Researcher: The binder, an antibody Fv, covers a patch of helices and loops on YtxJ, a bacillithiol system redox-active protein from Bacteroidota.

The target is MGLFDKMFSSEKKQEKEEKSVTPWIDLNSMAQLDQLEERSKERTVAILKHSTTCGISRMVLKMFESDYNLDENEPIDLYFLDLRAHRDISNAIAERLRVKHESPQLIVLKNGEVVHHSSHQAISADKLKELI

The starting binder is VH: DVQLQESGPSLVKPSQTLSLTCSVTGDSIEYDEWSWIRKFPGNRLEYMGFVFDSESVLYNPSLKSRISITRDTSKNQYYLDLNSVTTEDTATYYCANDGLEYWGQGTLVTVSA VL: DIVLTQSPATLSVTPGNSVSLSCRASQSVDDDLHWYQQKSHESPRLLIKYVSELESGIPSRFSGSGSGTDFTLSINSVETEDFGMYFCQQENGFPFTFGGGTKLEIK

Computed backbone of the complex, before any changes:
């Protein structure tokens, strides 16, 4: 056993390194939303719709962030939408993408088309790896 | 400003369906999630479930297929139906928003032959 | 289900003294731990969200601390209006669960 302190420090370091930083892009304007279809022609676009006061939405967000394991170089833009602050954007997403509104909800676009949507406890960061 | 009020019967017979209404004033229920909680004799609280703003639901597994939570945005109300009740369902029933910041006053429902 | 164990079950205190109420979780709930007060013939009242975030309108003599599995609600200089039941609640895993409560009563 090397140094017990070194082994303990290595375990703490490994634990922190396993917590990946989720590269959220705040979706907070209609102008950003207008750009997402074109953006999706070159990159996968994912939108997580989150309710800041909902316990289930918070639980889902935490699990998503914990399981997120894509490299920064992957061709994905990951958007975060605060539903309570941006009802107009949320309504526009449902209307334009023709996906029934749910909260929380993950929507994934490629080439201007919705290729995946899931809600509530079905939301999984592992799904993003399948859709790149 | 937000106020919630439970209404419904105070006495239900075993095997019947317990049906309660939560009336919400001061905000629209369309854009939030709404919960039912109950408190048994002996001060045990149980989170029963809630309805999402999409009208999807999430229920405590302990209640399985006995529970139904629905809403009517035109009346600004949401509802609890609990089927096949027994005396063990005797409790004070509360409606609340999903953050549990606003609670109704509670309604005691007794299940008795 | 995540079990929350509150202790003591009953706490007798003279107004003006300070108290601490314990809540322990059967597994980590991170900081998703909230505290409620319920007085006789009233509905529950949210006091503290996320361990230590005091709700608007709640007196500053209330405070919370802890993390993971071990949490404390503290009341500095208990007043007569503070007597009643206190519950902790977790929102880390569904179903969300409550502790069994601590009754705070006059000594």
């Amino acid at each position: 056993m090397g140094l017990f302190d070194k082994m303990f420090s290595s375990e703490k370091k490994q634990e922190k390194e396993e917590k990946s930083v989720t590269p959220w892009i705040d979706l907070n304007s209609m102008a950003q939303l207008d750009q997402l279809e074109e953006r999706s022609k070159e990159r996968t676009v994912a939108i997580l719709k989150h309710s800041t006061t909902c316990g289930i939405s918070r639980m889902v967000l935490k699990m998503f962030e914990s399981d997120y394991n894509l490299d920064e170089n992957e061709p994905i833009d990951l958007y975060f939408l605060d539903l309570r602050a941006h009802r107009d954007i949320s309504n526009a997403i449902a209307e334009r993408l023709r996906v029934k509104h749910e909260s929380p909800q993950l929507i994934v676009l490629k080439n201007g088309e919705v290729v995946h949507h899931s809600s509530h406890q079905a939301i999984s960061a592992d799904k993003l790896k399948e859709l790149i | 400003d937000v106020q919630l009020q439970e209404s419904g019967p105070s006495l239900v017979k075993p095997s019947q369906t317990l049906s309660l209404t939560c009336s919400v004033t001061g905000d629209s229920i369309e854009y939030d999630e709404w919960s039912w909680i109950r408190k048994f004799p002996g001060n045990r609280l149980e989170y029963m479930g809630f309805v999402f703003d999409s009208e999807s639901v999430l229920y405590n597994p302990s209640l399985k297929s006995r529970i139904s939570i629905t809403r009517d945005t035109s009346k600004n109300q949401y509802y609890l139906d609990l089927n096949s009740v027994t005396t063990e369902d005797t409790a004070t029933y509360y409606c609340a928003n999903d953050g549990l910041e606003y609670w109704g006053q509670g309604t005691l429902v007794t299940v008795s032959a | 289900d995540i079990v929350l164990t509150q202790s003591p079950a009953t706490l007798s205190v003279t107004p003006g003294n300070s108290v601490s109420l314990s809540c322990r979780a059967s597994q980590s709930v991170d900081d998703d731990l909230h505290w409620y007060q319920q007085k006789s013939h009233e509905s529950p009242r949210l006091l503290i969200k996320y361990v230590s975030e005091l709700e608007s309108g709640i007196p500053s003599r209330f405070s919370g601390s802890g993390s993971g599995t071990d949490f404390t609600l503290s009341i500095n200089s208990v007043e007569t209006e503070d007597f009643g039941m206190y519950f902790c609640q977790q929102e880390n895993g569904f179903p969300f669960t409550f502790g069994g409560g601590t009754k705070l009563e006059i000594k």

Modeller: That surface mixes basic side chains with an exposed cysteine and isoleucine. All structures and binding effects here are computed estimates, untested by experiment. Numbering is sequential along each chain, and residues not marked heavy or light are the target's.

Researcher: Light Y50, in CDR-L2, lies against R58. What does the swap Y50F do?

Modeller: Predicted binding is about unchanged, so the start stays. Phenylalanine still meets R58, though light D31 loses its salt bridge there. The hydroxyl seems dispensable.

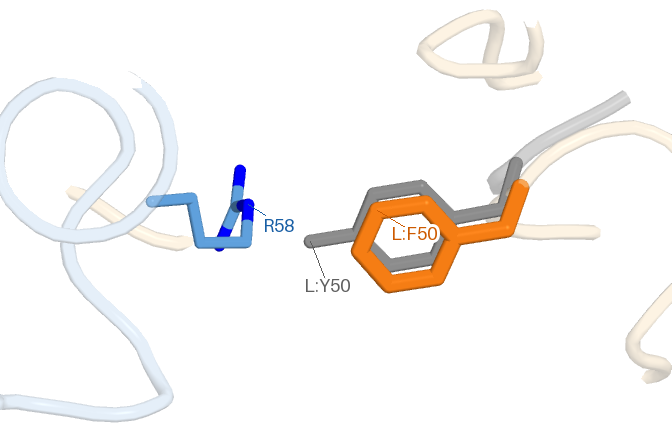
Light Y50F beside R58, with the old side chain gray, the new one orange and the target blue. The close-ups each come from a single predicted structure, whose polar contacts are dashed; the text goes by what most predictions agree on, which may be fewer bonds.

Researcher: What about heavy Y31W and E33N in CDR-H1, with D53N in CDR-H2? The tyrosine touches R87, the glutamate touches C54 and pairs with R84, and the aspartate hydrogen-bonds to H101.

Modeller: Together they are predicted to boost binding, and they carry forward. The pose shifts. Tryptophan spans R87, N91 and H101, while heavy N33 and N53 bond to the backbone of S103 and H101 respectively. Broader packing and backbone bonds may outweigh the lost salt bridge, but no swap can be credited alone.

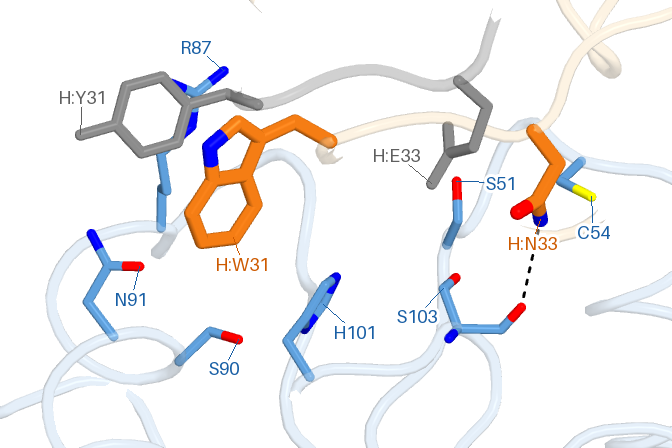
Heavy Y31W and E33N amid C54, R87, N91, H101 and S103.

Researcher: Take heavy F52L with light Y50M. The CDR-H2 phenylalanine contacts I56 and H120; the tyrosine touches R58 and now bonds to the T52 backbone.

Modeller: The pair scores below the best design so far and is dropped. Leucine keeps only H120, and methionine only R58. Either loss could matter.

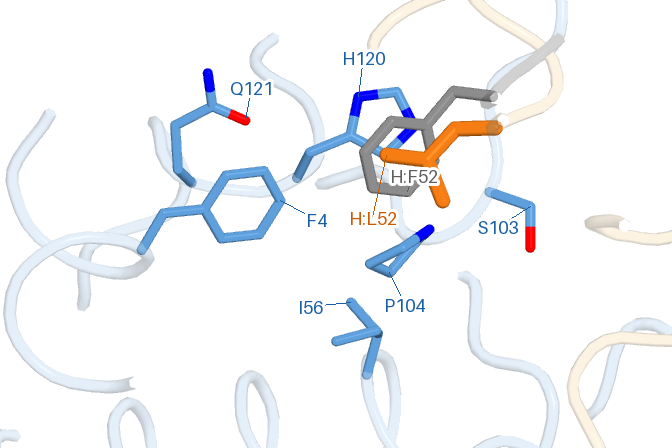
Heavy F52L near I56, H120 and Q121.

Researcher: And heavy F52I alone, replacing that same ring against I56 and H120?

Modeller: It is predicted to weaken binding, so phenylalanine stays. Isoleucine touches E102 and H120 but, like leucine, misses I56. The ring's reach probably matters.

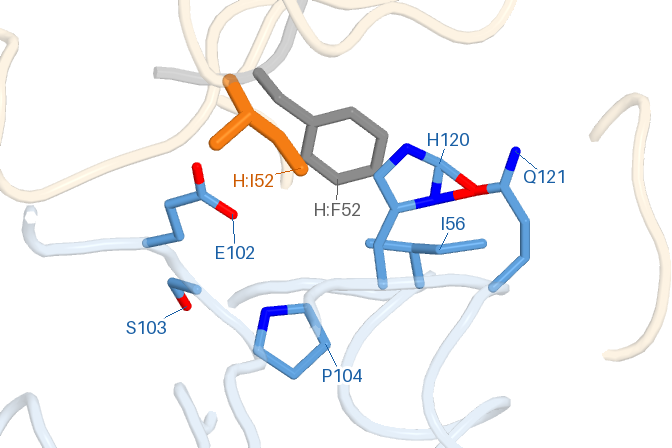
Heavy F52I near I56, E102 and H120.

Researcher: Heavy F50, in CDR-H2, also rests on I56. How does F50N fare?

Modeller: This swap is predicted to strengthen binding and is kept. Asparagine still rests on I56, and the contacts don't explain the gain.

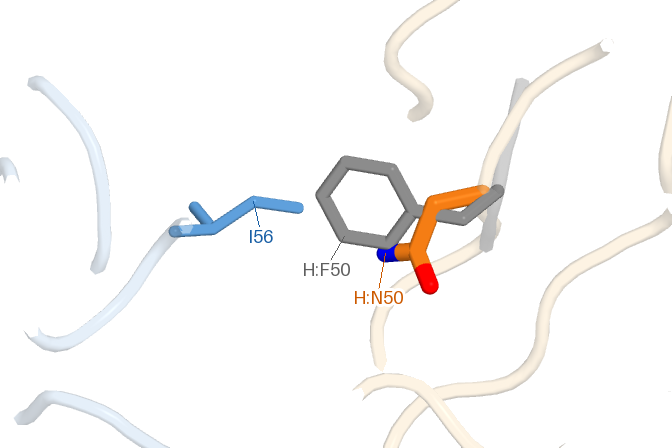
Heavy F50N beside I56.

Researcher: The next step combines heavy N50H, at I56, with heavy D98N, in CDR-H3 against C54, and light Y50E, at R58 and the T52 backbone.

Modeller: It scores far below the best design so far and is discarded. The pose moves, histidine only grazes I56, and heavy L58 loses I56 too. Heavy N98 keeps C54, and glutamate forms a salt bridge with R58. Looser packing around I56 may cost more than that bridge supplies.

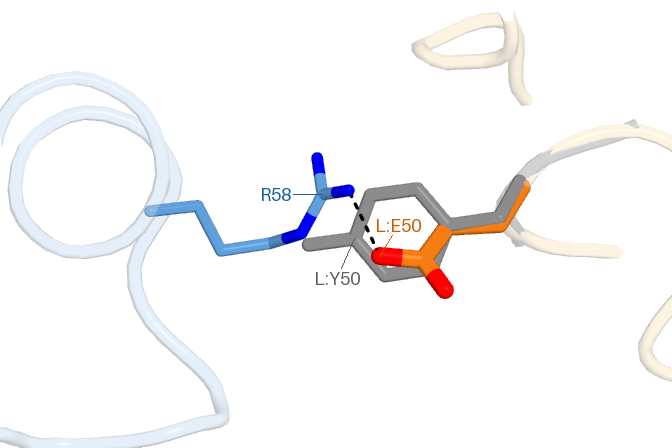
Light Y50E beside R58, with the old binder overlaid on the new pose.

Researcher: What of light Y50L with light F96V? The tyrosine meets T52 and R58, and the CDR-L3 phenylalanine covers G55, I56 and M59.

Modeller: These are predicted to boost binding, and both are retained. Leucine keeps R58, while valine just brushes M59. Heavy D98 leaves C54 to pack against I56 and bond to its backbone, and the heavy E30 backbone bonds to H101. The smaller side chains may let the target settle against the heavy chain, though their effects aren't separated.

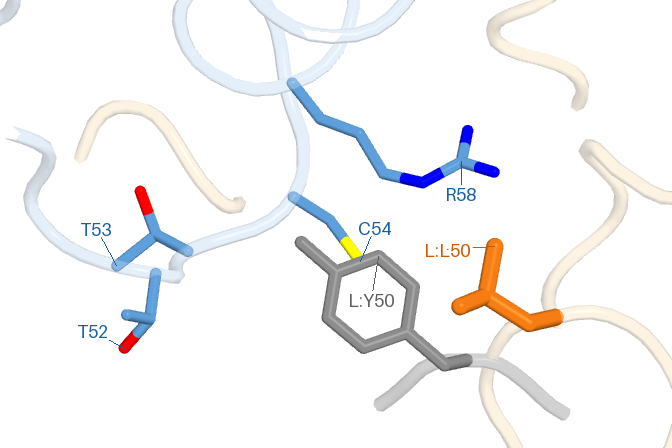
Light Y50L near T52, T53, C54 and R58.

Researcher: Light V51, in CDR-L2, has no lasting target contact. What does V51A do?

Modeller: It scores about level and isn't adopted. Alanine also stays clear of the target, which likely explains this, although neighboring light L50 gains C54.

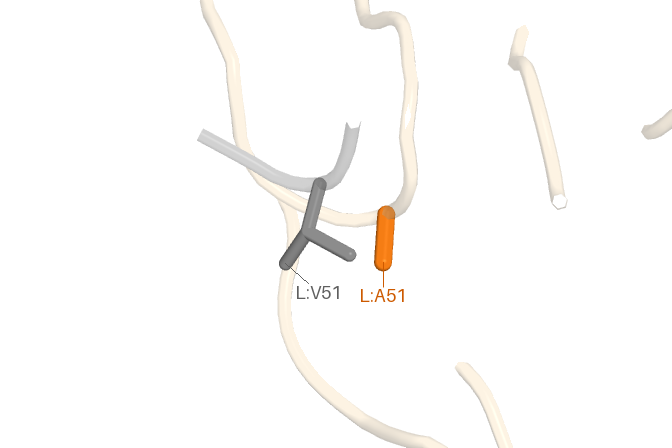
Light V51A, with no target residue close enough to draw.

Researcher: Consider heavy D32N and Y102N. The CDR-H1 aspartate forms a salt bridge with R84, which the CDR-H3 tyrosine skims.

Modeller: They are predicted to diminish binding and are left behind. Heavy N32 hardly reaches R84, and heavy N102 has no steady contact. Losing the charge pair is a plausible cause, though the swaps come together.

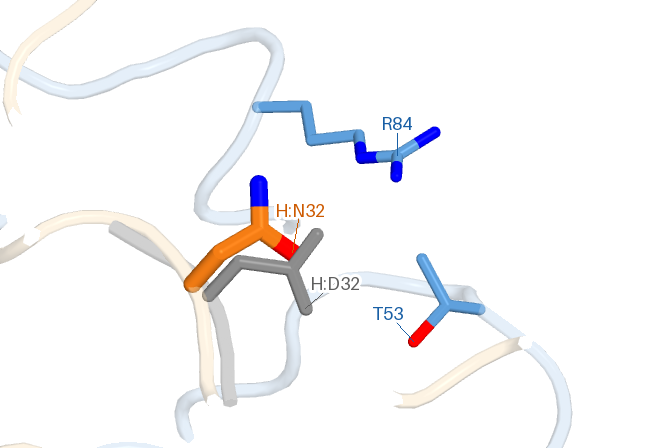
Heavy D32N near T53 and R84.

Researcher: How about light V51A, S52T and V96M? The CDR-L2 pair sits off the target, and light V96 brushes M59.

Modeller: Predicted binding holds steady, so none is kept. The CDR-L2 pair remains out of contact. Methionine packs against M59, apparently adding little.

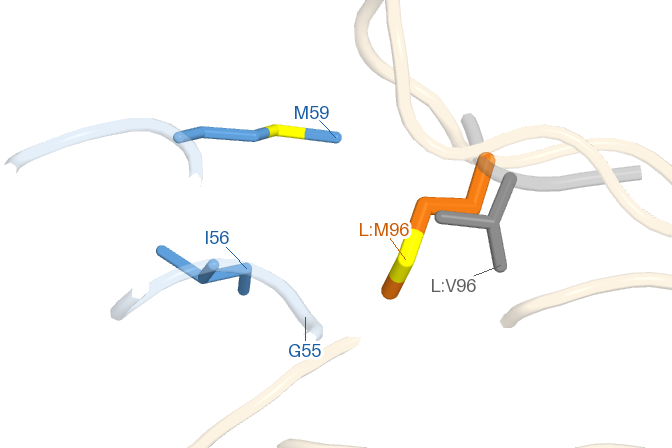
Light V96M near G55, I56 and M59.

Researcher: Heavy S28, in CDR-H1, makes no stable contact. What happens with S28D?

Modeller: The score is much the same, and serine stays. Aspartate finds no partner, so its charge probably goes unused.

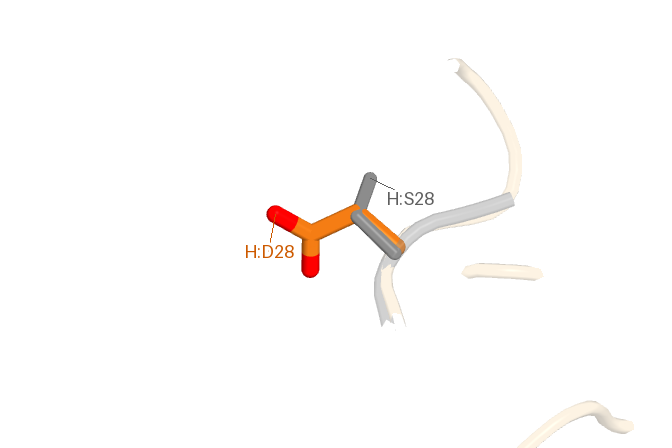
Heavy S28D, with no target residue within drawing range.

Researcher: Heavy G99, in CDR-H3, shares a backbone-to-backbone hydrogen bond with C54. What about G99F?

Modeller: It is predicted to weaken binding sharply, so glycine remains. The ring lies against T53 and C54, but the backbone bond goes, as do heavy D98's bond to the S57 backbone and light H34's contact with C54. Bulk probably prevents the loops from approaching closely.

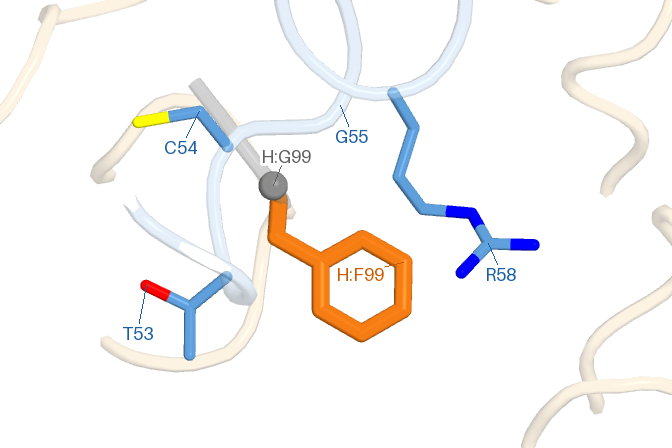
Heavy G99F near T53, C54, G55 and R58.

Researcher: Now heavy D27N, heavy E101Q and light D32S. The original residues form salt bridges: in CDR-H1 with R87, in CDR-H3 with R84, and in CDR-L1 with R58 and K62, respectively.

Modeller: This step scores far below the best design so far and is set aside. Asparagine and serine hydrogen-bond to the same partners, while glutamine scarcely meets R84. Neutral groups seem poor substitutes against these positive charges, though individual costs are unknown.

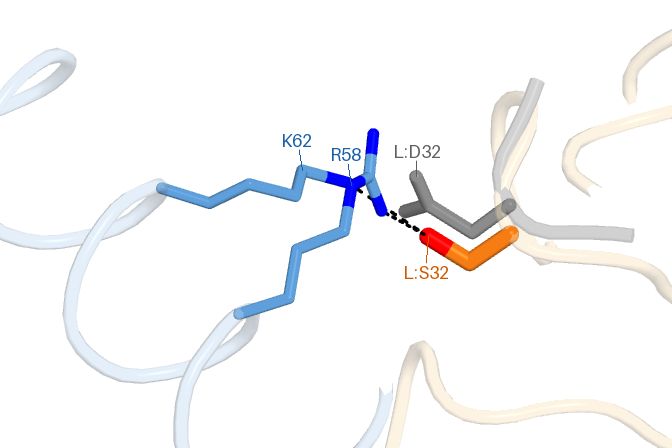
Light D32S beside R58 and K62.

Researcher: Light E91, in CDR-L3, touches C54, bonds to the G55 backbone and pairs with R58. What does E91T do?

Modeller: Predicted binding is essentially unaltered, and glutamate stays. Threonine bonds to the C54 backbone and touches G55, while heavy N33 and D98 gain bonds to S57 and T53 respectively. These may offset the missing salt bridge.

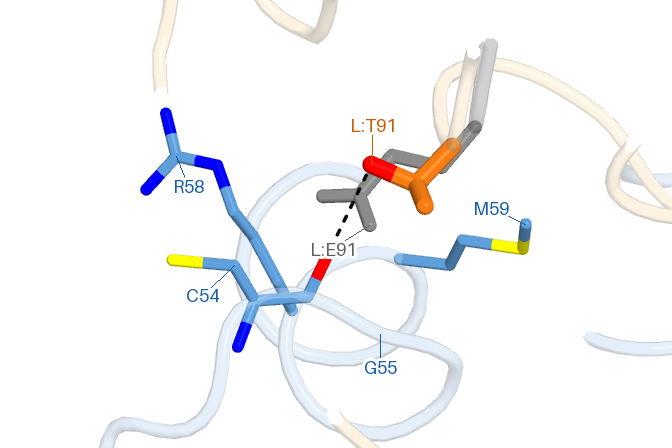
Light E91T among C54, G55, R58 and M59.

Researcher: And light E91R, at that same site, with heavy D27P, replacing R87's salt-bridge partner?

Modeller: The pair is predicted to diminish binding greatly and isn't kept. Proline has no steady contact. Arginine touches G55 and bonds to the T53 backbone, but no longer pairs with R58, and heavy D32 loses its bridge to R84. Poorer charge matching is a likely contributor.

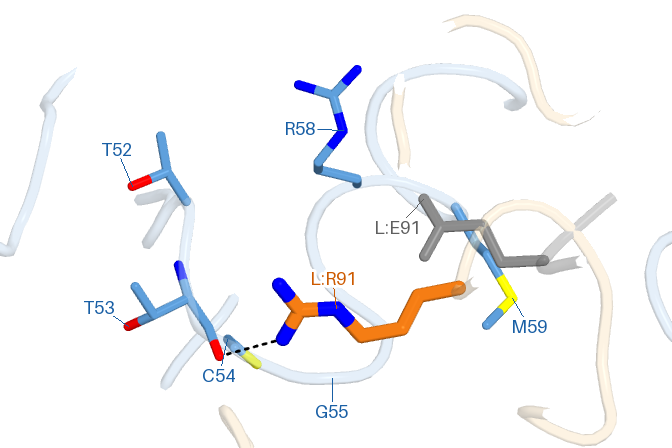
Light E91R near T53, C54, G55 and R58.

Researcher: Take heavy E30N with light E91F and G93F. Heavy E30 bonds through its backbone to H101, light E91 meets C54, G55 and R58, and light G93, also in CDR-L3, grazes M59.

Modeller: The result scores far below the best design so far and is dropped. Asparagine only skims H101, light F91 lies against G55 and R58, and light F93 reaches S10. Heavy D98 loses its bonds to the I56 and S57 backbone, suggesting the rings may disturb the central fit.

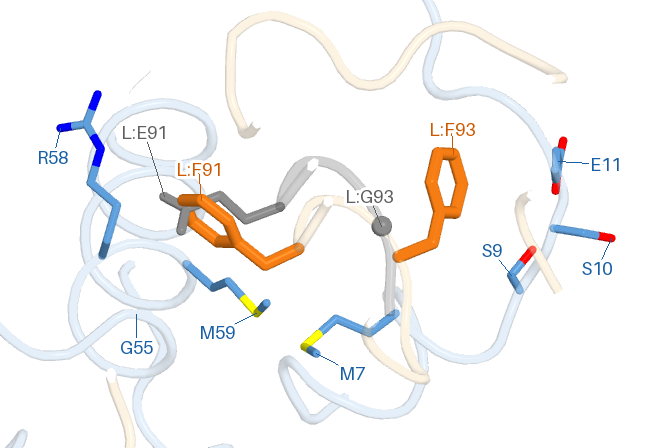
Light E91F and G93F near S10, G55, R58 and M59.

Researcher: Which design comes out best overall?

Modeller: The one carrying heavy Y31W, E33N, F50N and D53N with light Y50L and F96V. It scores far above the start, with a confidently predicted interface.

Its sequence is VH: DVQLQESGPSLVKPSQTLSLTCSVTGDSIEWDNWSWIRKFPGNRLEYMGNVFNSESVLYNPSLKSRISITRDTSKNQYYLDLNSVTTEDTATYYCANDGLEYWGQGTLVTVSA VL: DIVLTQSPATLSVTPGNSVSLSCRASQSVDDDLHWYQQKSHESPRLLIKLVSELESGIPSRFSGSGSGTDFTLSINSVETEDFGMYFCQQENGFPVTFGGGTKLEIK

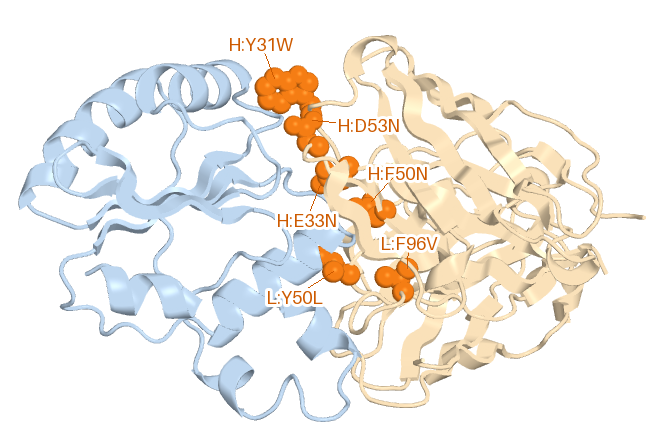
The final complex, with the target pale blue, the binder pale orange and side chains changed from the start as orange spheres.

Researcher: So what does this target want from a binder?

Modeller: The predictions favor a close fit around C54 to S57, with glycine at heavy 99 and heavy D98 bonding to the target backbone. Around I56, they favor a ring at heavy 52 but asparagine over phenylalanine at heavy 50. As groups, they favor heavy W31 across R87 to H101 with asparagines at heavy 33 and 53 for backbone bonds, and the smaller hydrophobic light L50 and V96.

They also favor keeping acids opposite the basic residues: heavy D27 at R87, heavy D32 and E101 at R84, and light D32 at R58 and K62. Light 91 accepts glutamate or threonine, while arginine and phenylalanine appear only in combinations that score poorly. The models argue against crowding the C54 loop, replacing the heavy 52 ring with a branched side chain, or removing several salt bridges at once.